The target was the transcriptional regulatory protein YehT from the Bacteroidota/Chlorobiota group.

Target sequence: MKTWKTVIIDDEQLARQRLKRLLKPFDEFEIIGEAANGADGLEQIELLKPELIFLDIEMPVLNGFEMLSRLQHQPKVIFTTAYDQYAIKAFEEDSIDYLLKPIETERLEKTVKKLHLTMQQPAPSLPIEALMKQLMVKKEIKTLTVKIGDKILLIKLDDIIYIEAEDKYVFLHTADGKKHLTDFTISGLEEKLPERFARIHRSTLINTDCIKEIRRGFNGALVFMMNNVAGSKLTSSRSNGEVLRERFDI

Starting minibinder sequence: SNETYYSLGKPITRRQYEFLVALLLEAEKEWNRLMRRVENGDDLDEIIKETDDFIKYLERKGRKDDFILLIIMFFRQLKAWVKRLKQ

Predicted structure:
């Protein structure tokens, strides 16, 4: 049975203990050391010469990238991260292995299968496409267009208080109290619009910059009081309420 | 429309973005050149030295930039691999 001599590098003890528990069912890993920071990690890697490391990207003192740049011994690296919107996610297919915290067994199983293939790879590769994706240009839209017969209206996102589907029609509700029919779906708008437009219900997006007050509703729902003149009152679903409580720290 | 530039999920200036793109393309060219030398059976000690020289070049461009440090990591892996080919 071939095992991979492994070091775990993460500044949080609970994260290291959880990873060790998750790795235990897999016979491939032999944990030979741990480190809580990049400086200790560098020393441990050079001393123990592991074949594999799990490395937390965001560590105090010496971050994971700084540590890696100083290494003479070159282990296989599996990055760990708490933030799924981090651009490193683009590496997951072919170039750099990463695991999103909290680490799930299914994701770890896929990583182990990939490791069986990559631990024997004789030549390194430079993942140019994945690296280029880490250098992003984001162009923010500032308006939505609405067609009314021959007219085209440009509706500023800052003027939109909320967006709501009524039957098969989707309406942009603006600060002036008007509503404008759009051809976009709620799901399409959720994907297209900046993150300040949050989905609170299958039929409803709100502009979070326009929230005056948030109250608890029934059974874990949230009630949003908007700051428009009409004082619009919008209630979340229970499932979206859970996500929204985390987003707003309530 | 306004454009915002990012490196590894962190906002950067347009000038830094253009610099990192150019540096990455330069690194790609050097990587391909070094790999072709290995494939051609050229002197491995020379290739190791050239890899080291490029790592030092990258360090002068920005030892504290995480994206540059990531590129350096790959070139250190190349150096280690070429060293193993000598054995």
């Amino acid at each position: 049975m071939k095992t991979w001599k492994t070091v775990i590098i993460d500044d949080e003890q609970l994260a290291r203990q959880r990873l060790k528990r998750l790795l235990k069912p897999f016979d491939e890993f032999e944990i030979i050391g741990e480190a809580a920071n990049g400086a200790d990690g560098l020393e441990q890697i050079e001393l123990l010469k592991p074949e594999l490391i799990f490395l937390d990207i965001e560590m105090p003192v010496l971050n994971g990238f700084e540590m890696l740049s100083r290494l003479q011994h070159q282990p296989k690296v599996i990055f760990t991260t708490a933030y799924d919107q981090y651009a490193i996610k683009a590496f997951e297919e072919d170039s750099i292995d990463y695991l999103l915290k909290p680490i799930e067994t299914e994701r770890l199983e896929k990583t182990v299968k990939k490791l069986h293939l990559t631990m024997q790879q004789p030549a390194p590769s430079l993942p140019i496409e994945a690296l280029m994706k880490q250098l992003m240009v984001k162009k923010e839209i500032k308006t939505l267009t609405v067609k009314i017969g021959d007219k085209i209206l440009l509706i500023k996102l800052d003027d939109i208080i909320y967006i709501e589907a009524e039957d098969k029609y989707v309406f942009l509700h603006t600060a002036d109290g008007k509503k404008h029919l759009t051809d976009f779906t709620i799901s399409g708008l959720e994907e297209k619009l900046p993150e300040r437009f949050a989905r609170i219900h299958r039929s409803t997006l709100i502009n979070t910059d326009c929230i005056k007050e948030i109250r608890r509703g029934f059974n874990g729902a949230l009630v949003f009081m908007m700051n428009n003149v009409a004082g619009s009152k919008l209630t979340s679903s229970r499932s979206n309420g859970e996500v929204l409580r985390e987003r707003f720290d309530i | 429309s306004n454009e915002t530039y990012y490196s590894l999920g962190k906002p950067i200036t347009r000038r830094q973005y253009e610099f990192l793109v150019a540096l990455l393309l330069e690194a790609e060219k050097e990587w391909n050149r070094l790999m072709r030398r290995v494939e051609n059976g050229d002197d491995l000690d020379e290739i190791i030295k050239e890899t080291d020289d490029f790592i030092k070049y990258l360090e002068r461009k920005g030892r504290k930039d995480d994206f540059i440090l990531l590129i350096i990591m790959f070139f250190r892996q190349l150096k280690a691999w070429v060293k193993r080919l000598k054995q």

All structures were modeled, and every effect on binding is a prediction drawn from them, not a measurement.

Variant 1 changed binder tyrosine 5 to valine and leucine 25 to phenylalanine, and was expected to make little difference, so the starting design remained the reference. Val5, in the binder's strand, still lay against target Val137, and Phe25, in its first helix, still met target Met132. Both nonpolar contacts apparently tolerated a change of size, although binder Val21 lost touch with target Leu135.

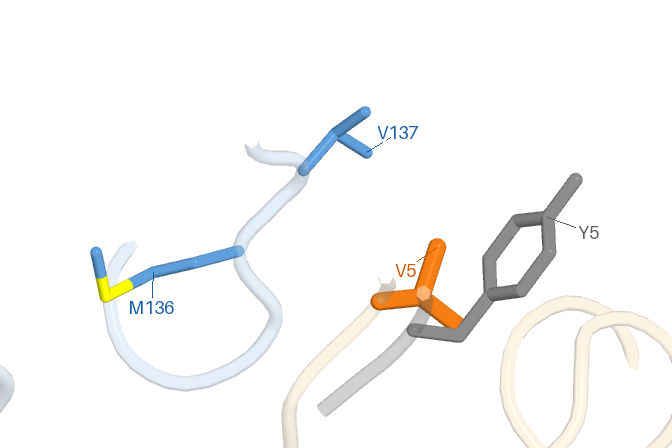
Tyrosine 5 to valine beside target Met136 and Val137, with the old side chain in gray, the new one in orange and target residues in blue. Only one of the repeated predictions is pictured each time, with dashes for its possible hydrogen bonds; the discussion ignores those that don't recur across predictions.

Variant 2 combined leucine 8 to methionine, tryptophan 31 to tyrosine and arginine 76 to phenylalanine, with no net effect expected. The loop residue Met8 kept its backbone hydrogen bond to target Gln134 but left target Phe65 for Tyr83 and Ala87. Tyr31 packed less widely but bonded to the backbone of target Pro124, while Phe76 traded a hydrogen bond to target Ser69 for contact with Phe65 and Leu68. Gains along the binder's third helix may have balanced losses at its Val21 and Leu25. The reference was retained.

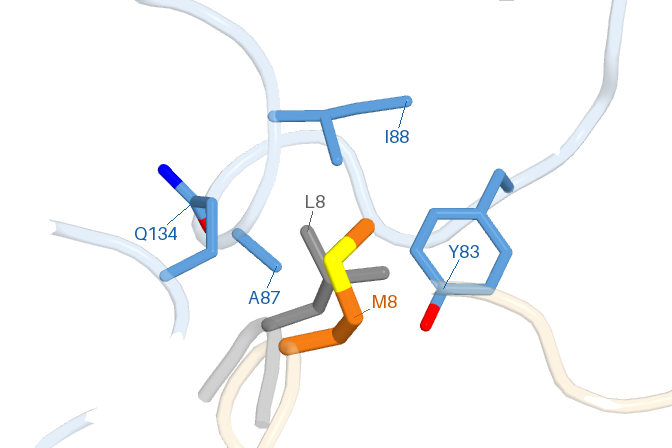
Leucine 8 to methionine near target Tyr83, Ala87, Ile88 and Gln134, with the old binder laid onto the new pose.

In variant 3, asparagine 2 to arginine, leucine 25 to valine and phenylalanine 74 to leucine were together expected neither to help nor to hurt, and were not kept. Arg2 formed a backbone hydrogen bond with target Glu140. The shorter Val25 no longer reached target Met132, and Leu74 held target Leu126 and Pro127 but not Ile96 or Leu131. The added bond possibly offset the thinner hydrophobic packing.

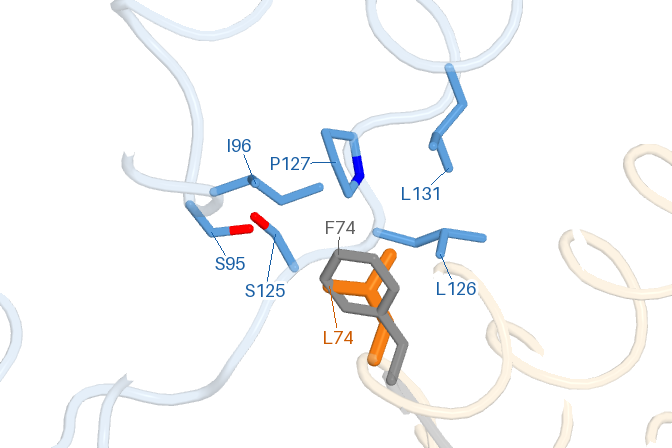
Phenylalanine 74 to leucine among target Ile96, Leu126, Pro127 and Leu131.

Variant 4, arginine 76 to alanine, left predicted binding about the same and was set aside. Truncating this third-helix side chain removed its hydrogen bond to the backbone of target Ser69. Elsewhere, binder Leu70 lost target Phe65 and binder Arg84 gained target Gln121. In this background, Arg76 appeared dispensable.

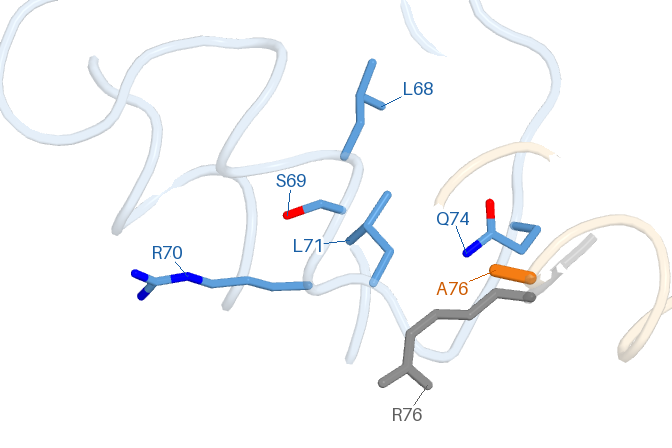
Arginine 76 to alanine near target Leu68, Ser69, Arg70 and Gln74.

Variant 5 changed tyrosine 17 to histidine and leucine 85 to lysine. The pair was expected to help and gave a new reference. In the first helix, His17 preserved tyrosine's contacts with target Leu135 and Val137 and added a hydrogen bond to the Leu135 backbone, which suits a compact ring bearing a nitrogen donor. Binder position 85 had no lasting target contact before or after. His17 thus offered the more visible explanation, though neither substitution was tested alone.

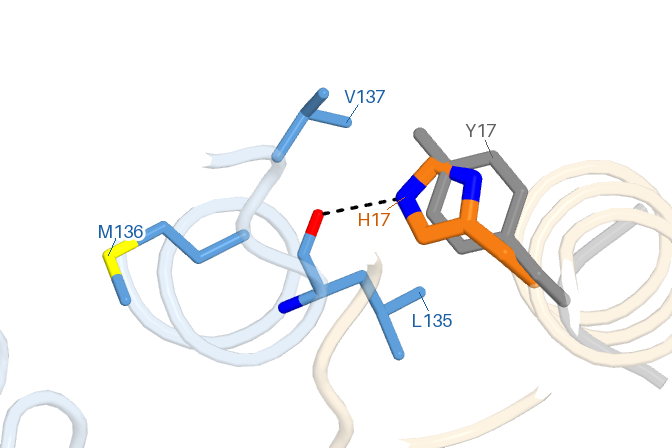
Tyrosine 17 to histidine beside target Leu135, Met136 and Val137.

Variant 6 carried leucine 78 to phenylalanine and arginine 84 to alanine; no appreciable change was expected, and the reference stood. Despite its bulk, Phe78 only grazed target Pro124, on which leucine had rested. Ala84 gave up a marginal contact with target Pro122. Both third-helix positions seemed peripheral to the interface.

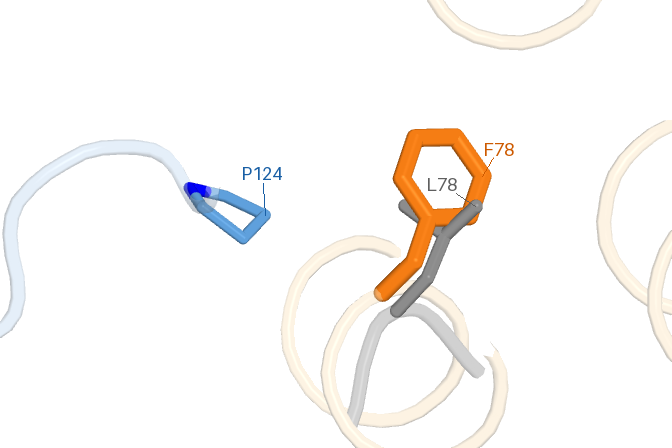
Leucine 78 to phenylalanine next to target Pro124.

Variant 7, glutamine 77 to arginine, was expected to be neutral and was not adopted. Glutamine had only brushed target Gln74, Pro75 and Pro124 from the third helix, whereas the longer arginine settled against Gln74. That contact alone was apparently too little to matter.

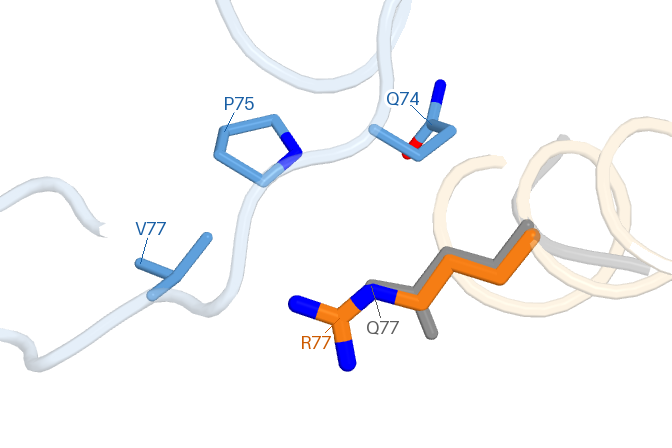
Glutamine 77 to arginine near target Gln74, Pro75 and Val77.

Variant 8 joined proline 11 to lysine and methionine 73 to alanine with glutamine 77 to arginine. This combination was expected to help, and all three substitutions entered the reference. Unlike proline, the loop residue Lys11 reached the target, hydrogen bonding to the backbone of its Glu190 and Glu191. Ala73 maintained contact with target Leu68, and binder Arg76 picked up target Arg70. Arg77 lay against target Gln74 and now also bonded to the backbone of target Pro75. A smaller residue one helical turn away may have let Arg77 seat better, but the contributions were not separated.

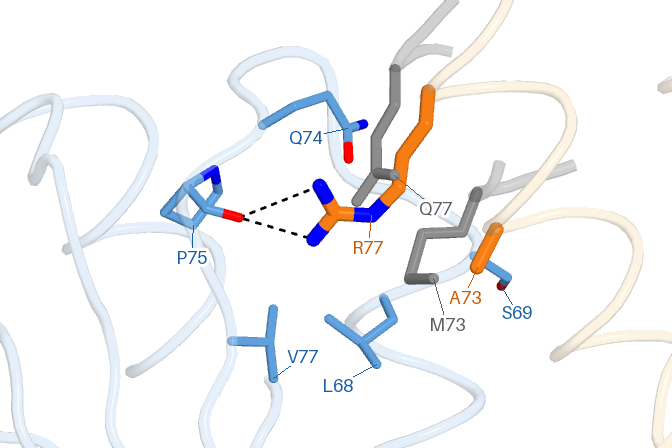
Glutamine 77 to arginine and methionine 73 to alanine, with target Leu68, Ser69, Gln74 and Pro75.

Variant 9 changed only tryptophan 81 to tyrosine, which was expected to help and was carried into the reference. Near the end of the third helix, both rings rested on target Ala123 and Pro124. Aromatic faces generally pair well with proline, and the smaller ring may have fitted this target loop better, but the unchanged contacts did not explain the gain.

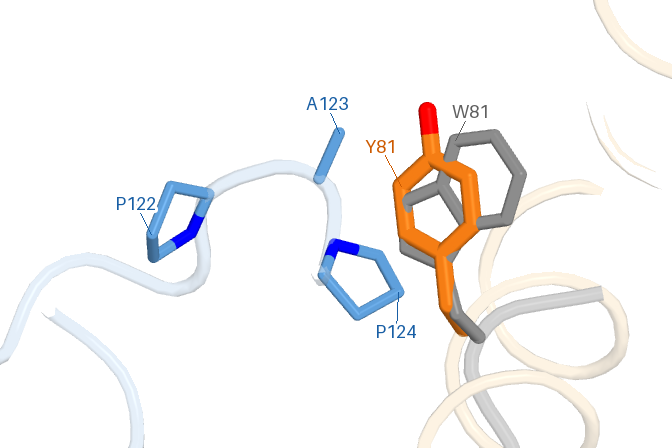
Tryptophan 81 to tyrosine against target Pro122, Ala123 and Pro124.

For variant 10, leucine 24 to alanine with tyrosine 81 to phenylalanine, predicted binding was essentially unchanged, and the reference stayed. Ala24 surrendered most of leucine's packing against target Ile128, Leu131 and Met132, and a few contacts elsewhere lapsed. Phe81 kept a ring on target Ala123 and Pro124 and also met Pro122. Either both substitutions were tolerated or their effects canceled.

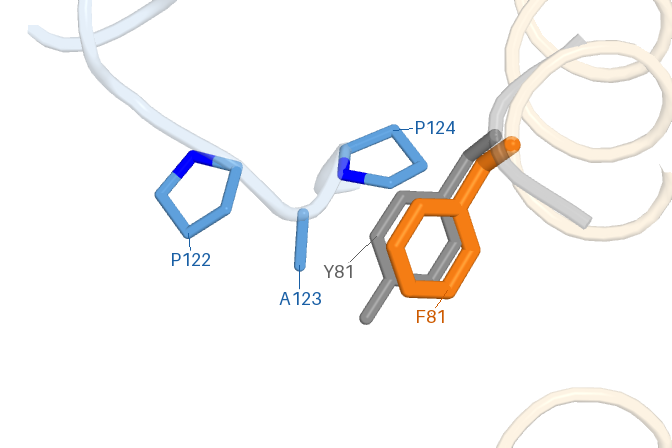
Tyrosine 81 to phenylalanine against target Pro122, Ala123 and Pro124.

Variant 11 introduced histidine 17 to leucine, glutamate 28 to arginine and arginine 76 to lysine. Together they were expected to hurt and were discarded. Leu17, lacking a polar side chain, lost the hydrogen bond to target Leu135, along with contact with target Val137. Arg28 still touched target Ile128, while Lys76 kept the bond to target Ser69 but not the packing on Ser69 and Arg70. The result was consistent with a useful bond from His17, without isolating it.

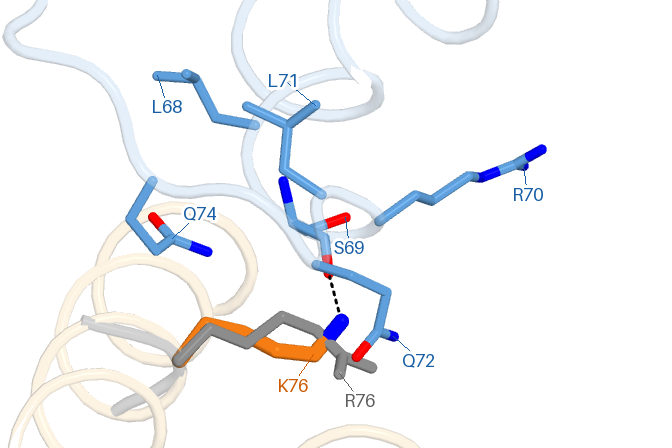
Arginine 76 to lysine near target Leu68, Ser69, Arg70 and Gln74.

Variant 12, aspartate 66 to phenylalanine, was expected to hurt severely and was rejected. Early in the third helix, aspartate had hydrogen bonded to target Asn63 while touching target Phe65. The ring contacted both residues but could not replace the bond. Binder Phe74 also lost target Leu131, and a hydrogen bond that the reference made between binder Arg77 and target Gln74 disappeared. This site seemed to prefer a small polar acceptor to extra hydrophobic bulk.

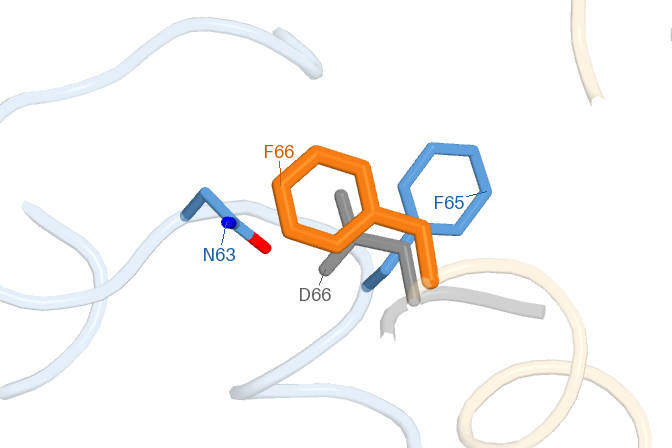
Aspartate 66 to phenylalanine beside target Asn63 and Phe65.

Variant 13 comprised serine 7 to threonine, leucine 78 to aspartate and tyrosine 81 to methionine. Expected to hurt greatly, it did not replace the reference. Thr7, like serine, scarcely met the target. Asp78 made no stable contact, and Met81 lost the ring's seat on target Ala123 and Pro124; binder Trp31 also let go of target Pro124. Removing an aromatic face while placing a charge near this nonpolar loop plausibly loosened the whole patch, though no single substitution could be blamed.

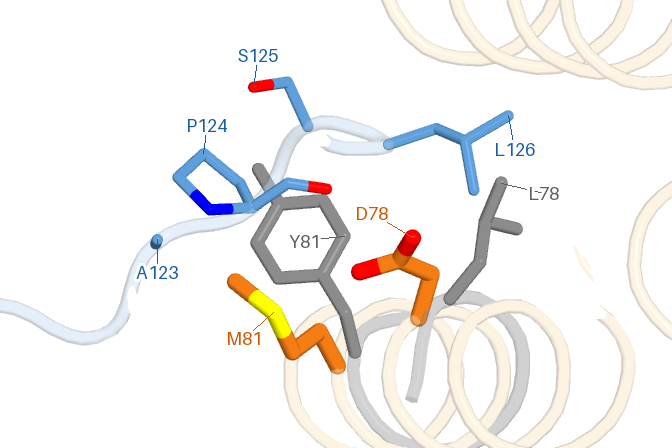
Tyrosine 81 to methionine and leucine 78 to aspartate near target Ala123 through Leu126, with the old binder laid onto the new pose.

In variant 14, asparagine 2 to phenylalanine, serine 7 to arginine and arginine 77 to glutamine were expected to hurt, and none was kept. Phe2 retained the backbone bond to target Glu140 that Asn2 made in the reference and added contact with target Lys142, while Arg7 leaned on target Leu135. Gln77, however, lost the hydrogen bonds to target Gln74 and Pro75, and binder Leu70 parted from target Phe91. These losses may have outweighed the new packing.

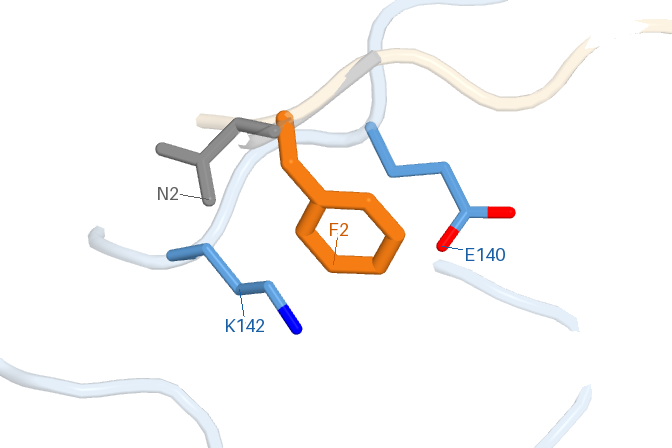
Asparagine 2 to phenylalanine beside target Glu140 and Lys142.

Variant 15 changed leucine 8 to glutamine, a substitution expected to hurt and therefore dropped. The backbone bond and packing with target Gln134 survived, but contact with target Phe65 did not. Binder Phe74 and Arg77 also lost interactions. Since methionine had been tolerated in variant 2 while finding other partners, the position probably needed nonpolar packing in general more than target Phe65 in particular.

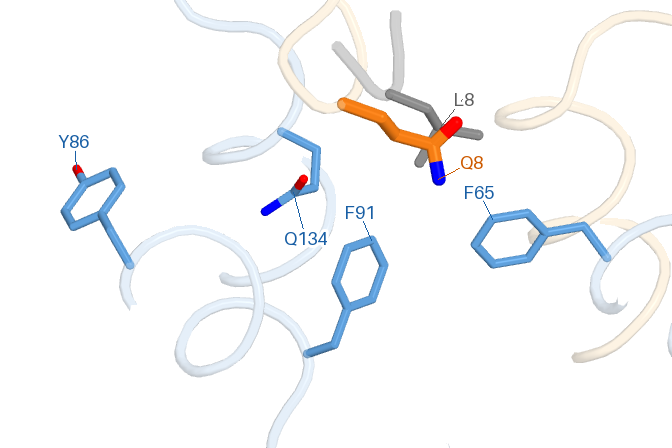
Leucine 8 to glutamine among target Phe65, Tyr86, Phe91 and Gln134.

Variant 16 combined tyrosine 5 to methionine, glutamate 28 to phenylalanine and arginine 77 to histidine. The set was expected to hurt substantially, leaving the reference in place. Met5 stayed on target Val137, and Phe28 touched target Leu126 as well as Ile128. His77 shifted to target Pro124, abandoning the hydrogen bonds to target Gln74 and Pro75. As in variant 14, losing arginine's reach was a plausible cause, although the accompanying substitutions could have contributed.

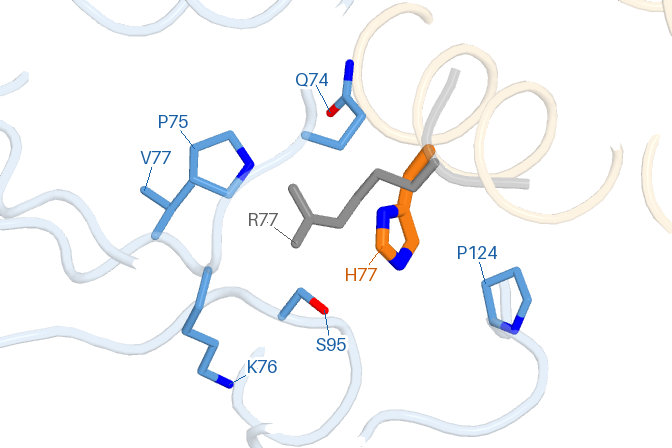
Arginine 77 to histidine near target Gln74, Pro75, Lys76 and Pro124.

Variant 17, arginine 76 to leucine, was expected to hurt sharply and was not retained. Leucine touched target Leu68 and Ser69 but lost the bond to the Ser69 backbone and the contact with target Arg70. Binder Asp66 disengaged from target Asn63 and Phe65, binder Leu8 left target Phe65, and binder Arg77 came close to the like-charged target Lys76. Because alanine and phenylalanine had been tolerated earlier, the missing bond alone was an insufficient explanation. The cost more likely reflected a wider rearrangement in this later background.

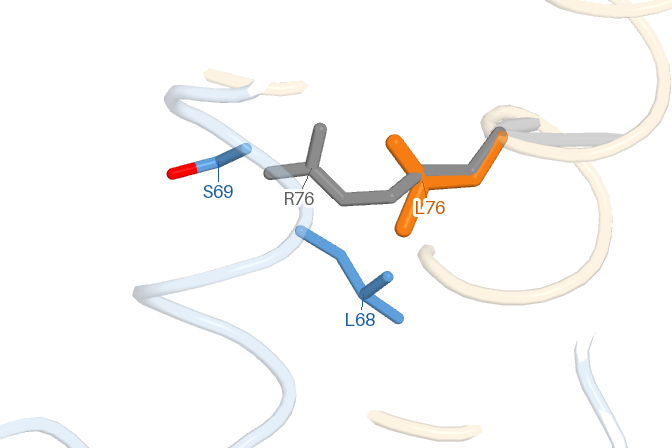
Arginine 76 to leucine beside target Leu68 and Ser69, with the old binder laid onto the new pose.

The best design was variant 9, which had a confidently modeled interface and was predicted to bind far better than the start. It carried proline 11 to lysine, tyrosine 17 to histidine, methionine 73 to alanine, glutamine 77 to arginine, tryptophan 81 to tyrosine and leucine 85 to lysine. Neither new lysine made a steady target contact in its model.

Final sequence: SNETYYSLGKKITRRQHEFLVALLLEAEKEWNRLMRRVENGDDLDEIIKETDDFIKYLERKGRKDDFILLIIAFFRRLKAYVKRKKQ

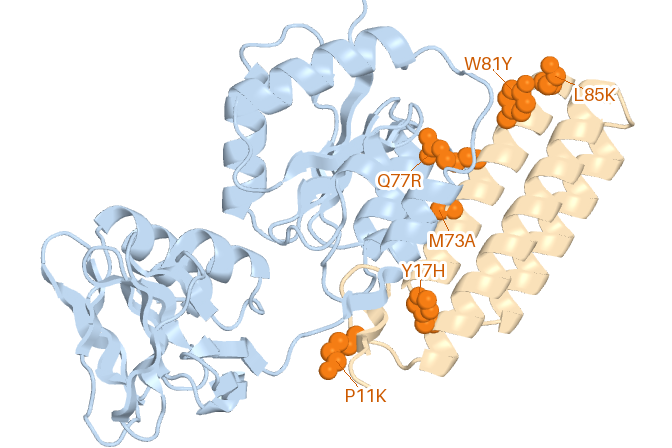
The whole final complex, with the target in pale blue, the binder in pale orange and side chains that differ from the start as orange spheres.

Overall, the predictions favored a binder that paired its backbone at positions 2, 4, 6 and 8 with target Glu140, Lys138, Met136 and Gln134. Beside this pairing, nonpolar binder residues, including Leu8, Leu20, Phe67, Leu69, Leu70 and Phe74, covered target Phe65, Phe91, Leu131 and Leu135. Aromatic rings at binder positions 31 and 81 suited the loop around target Pro124, with tyrosine preferred to tryptophan at 81.

Around that core, the favored binder side chains supplied hydrogen bonds: His17 to the backbone of target Leu135, Asp66 to target Asn63, and Arg77, in the company of Ala73 and Lys11, to target Gln74 and Pro75. In that setting, binder Arg76 was best left against target Ser69. The predictions argued most directly against phenylalanine at binder position 66, glutamine at 8 and leucine at 76. With less certainty, because the substitutions came in groups, they also disfavored replacing His17 or Arg77, or removing the ring at 81 while placing an acid at 78.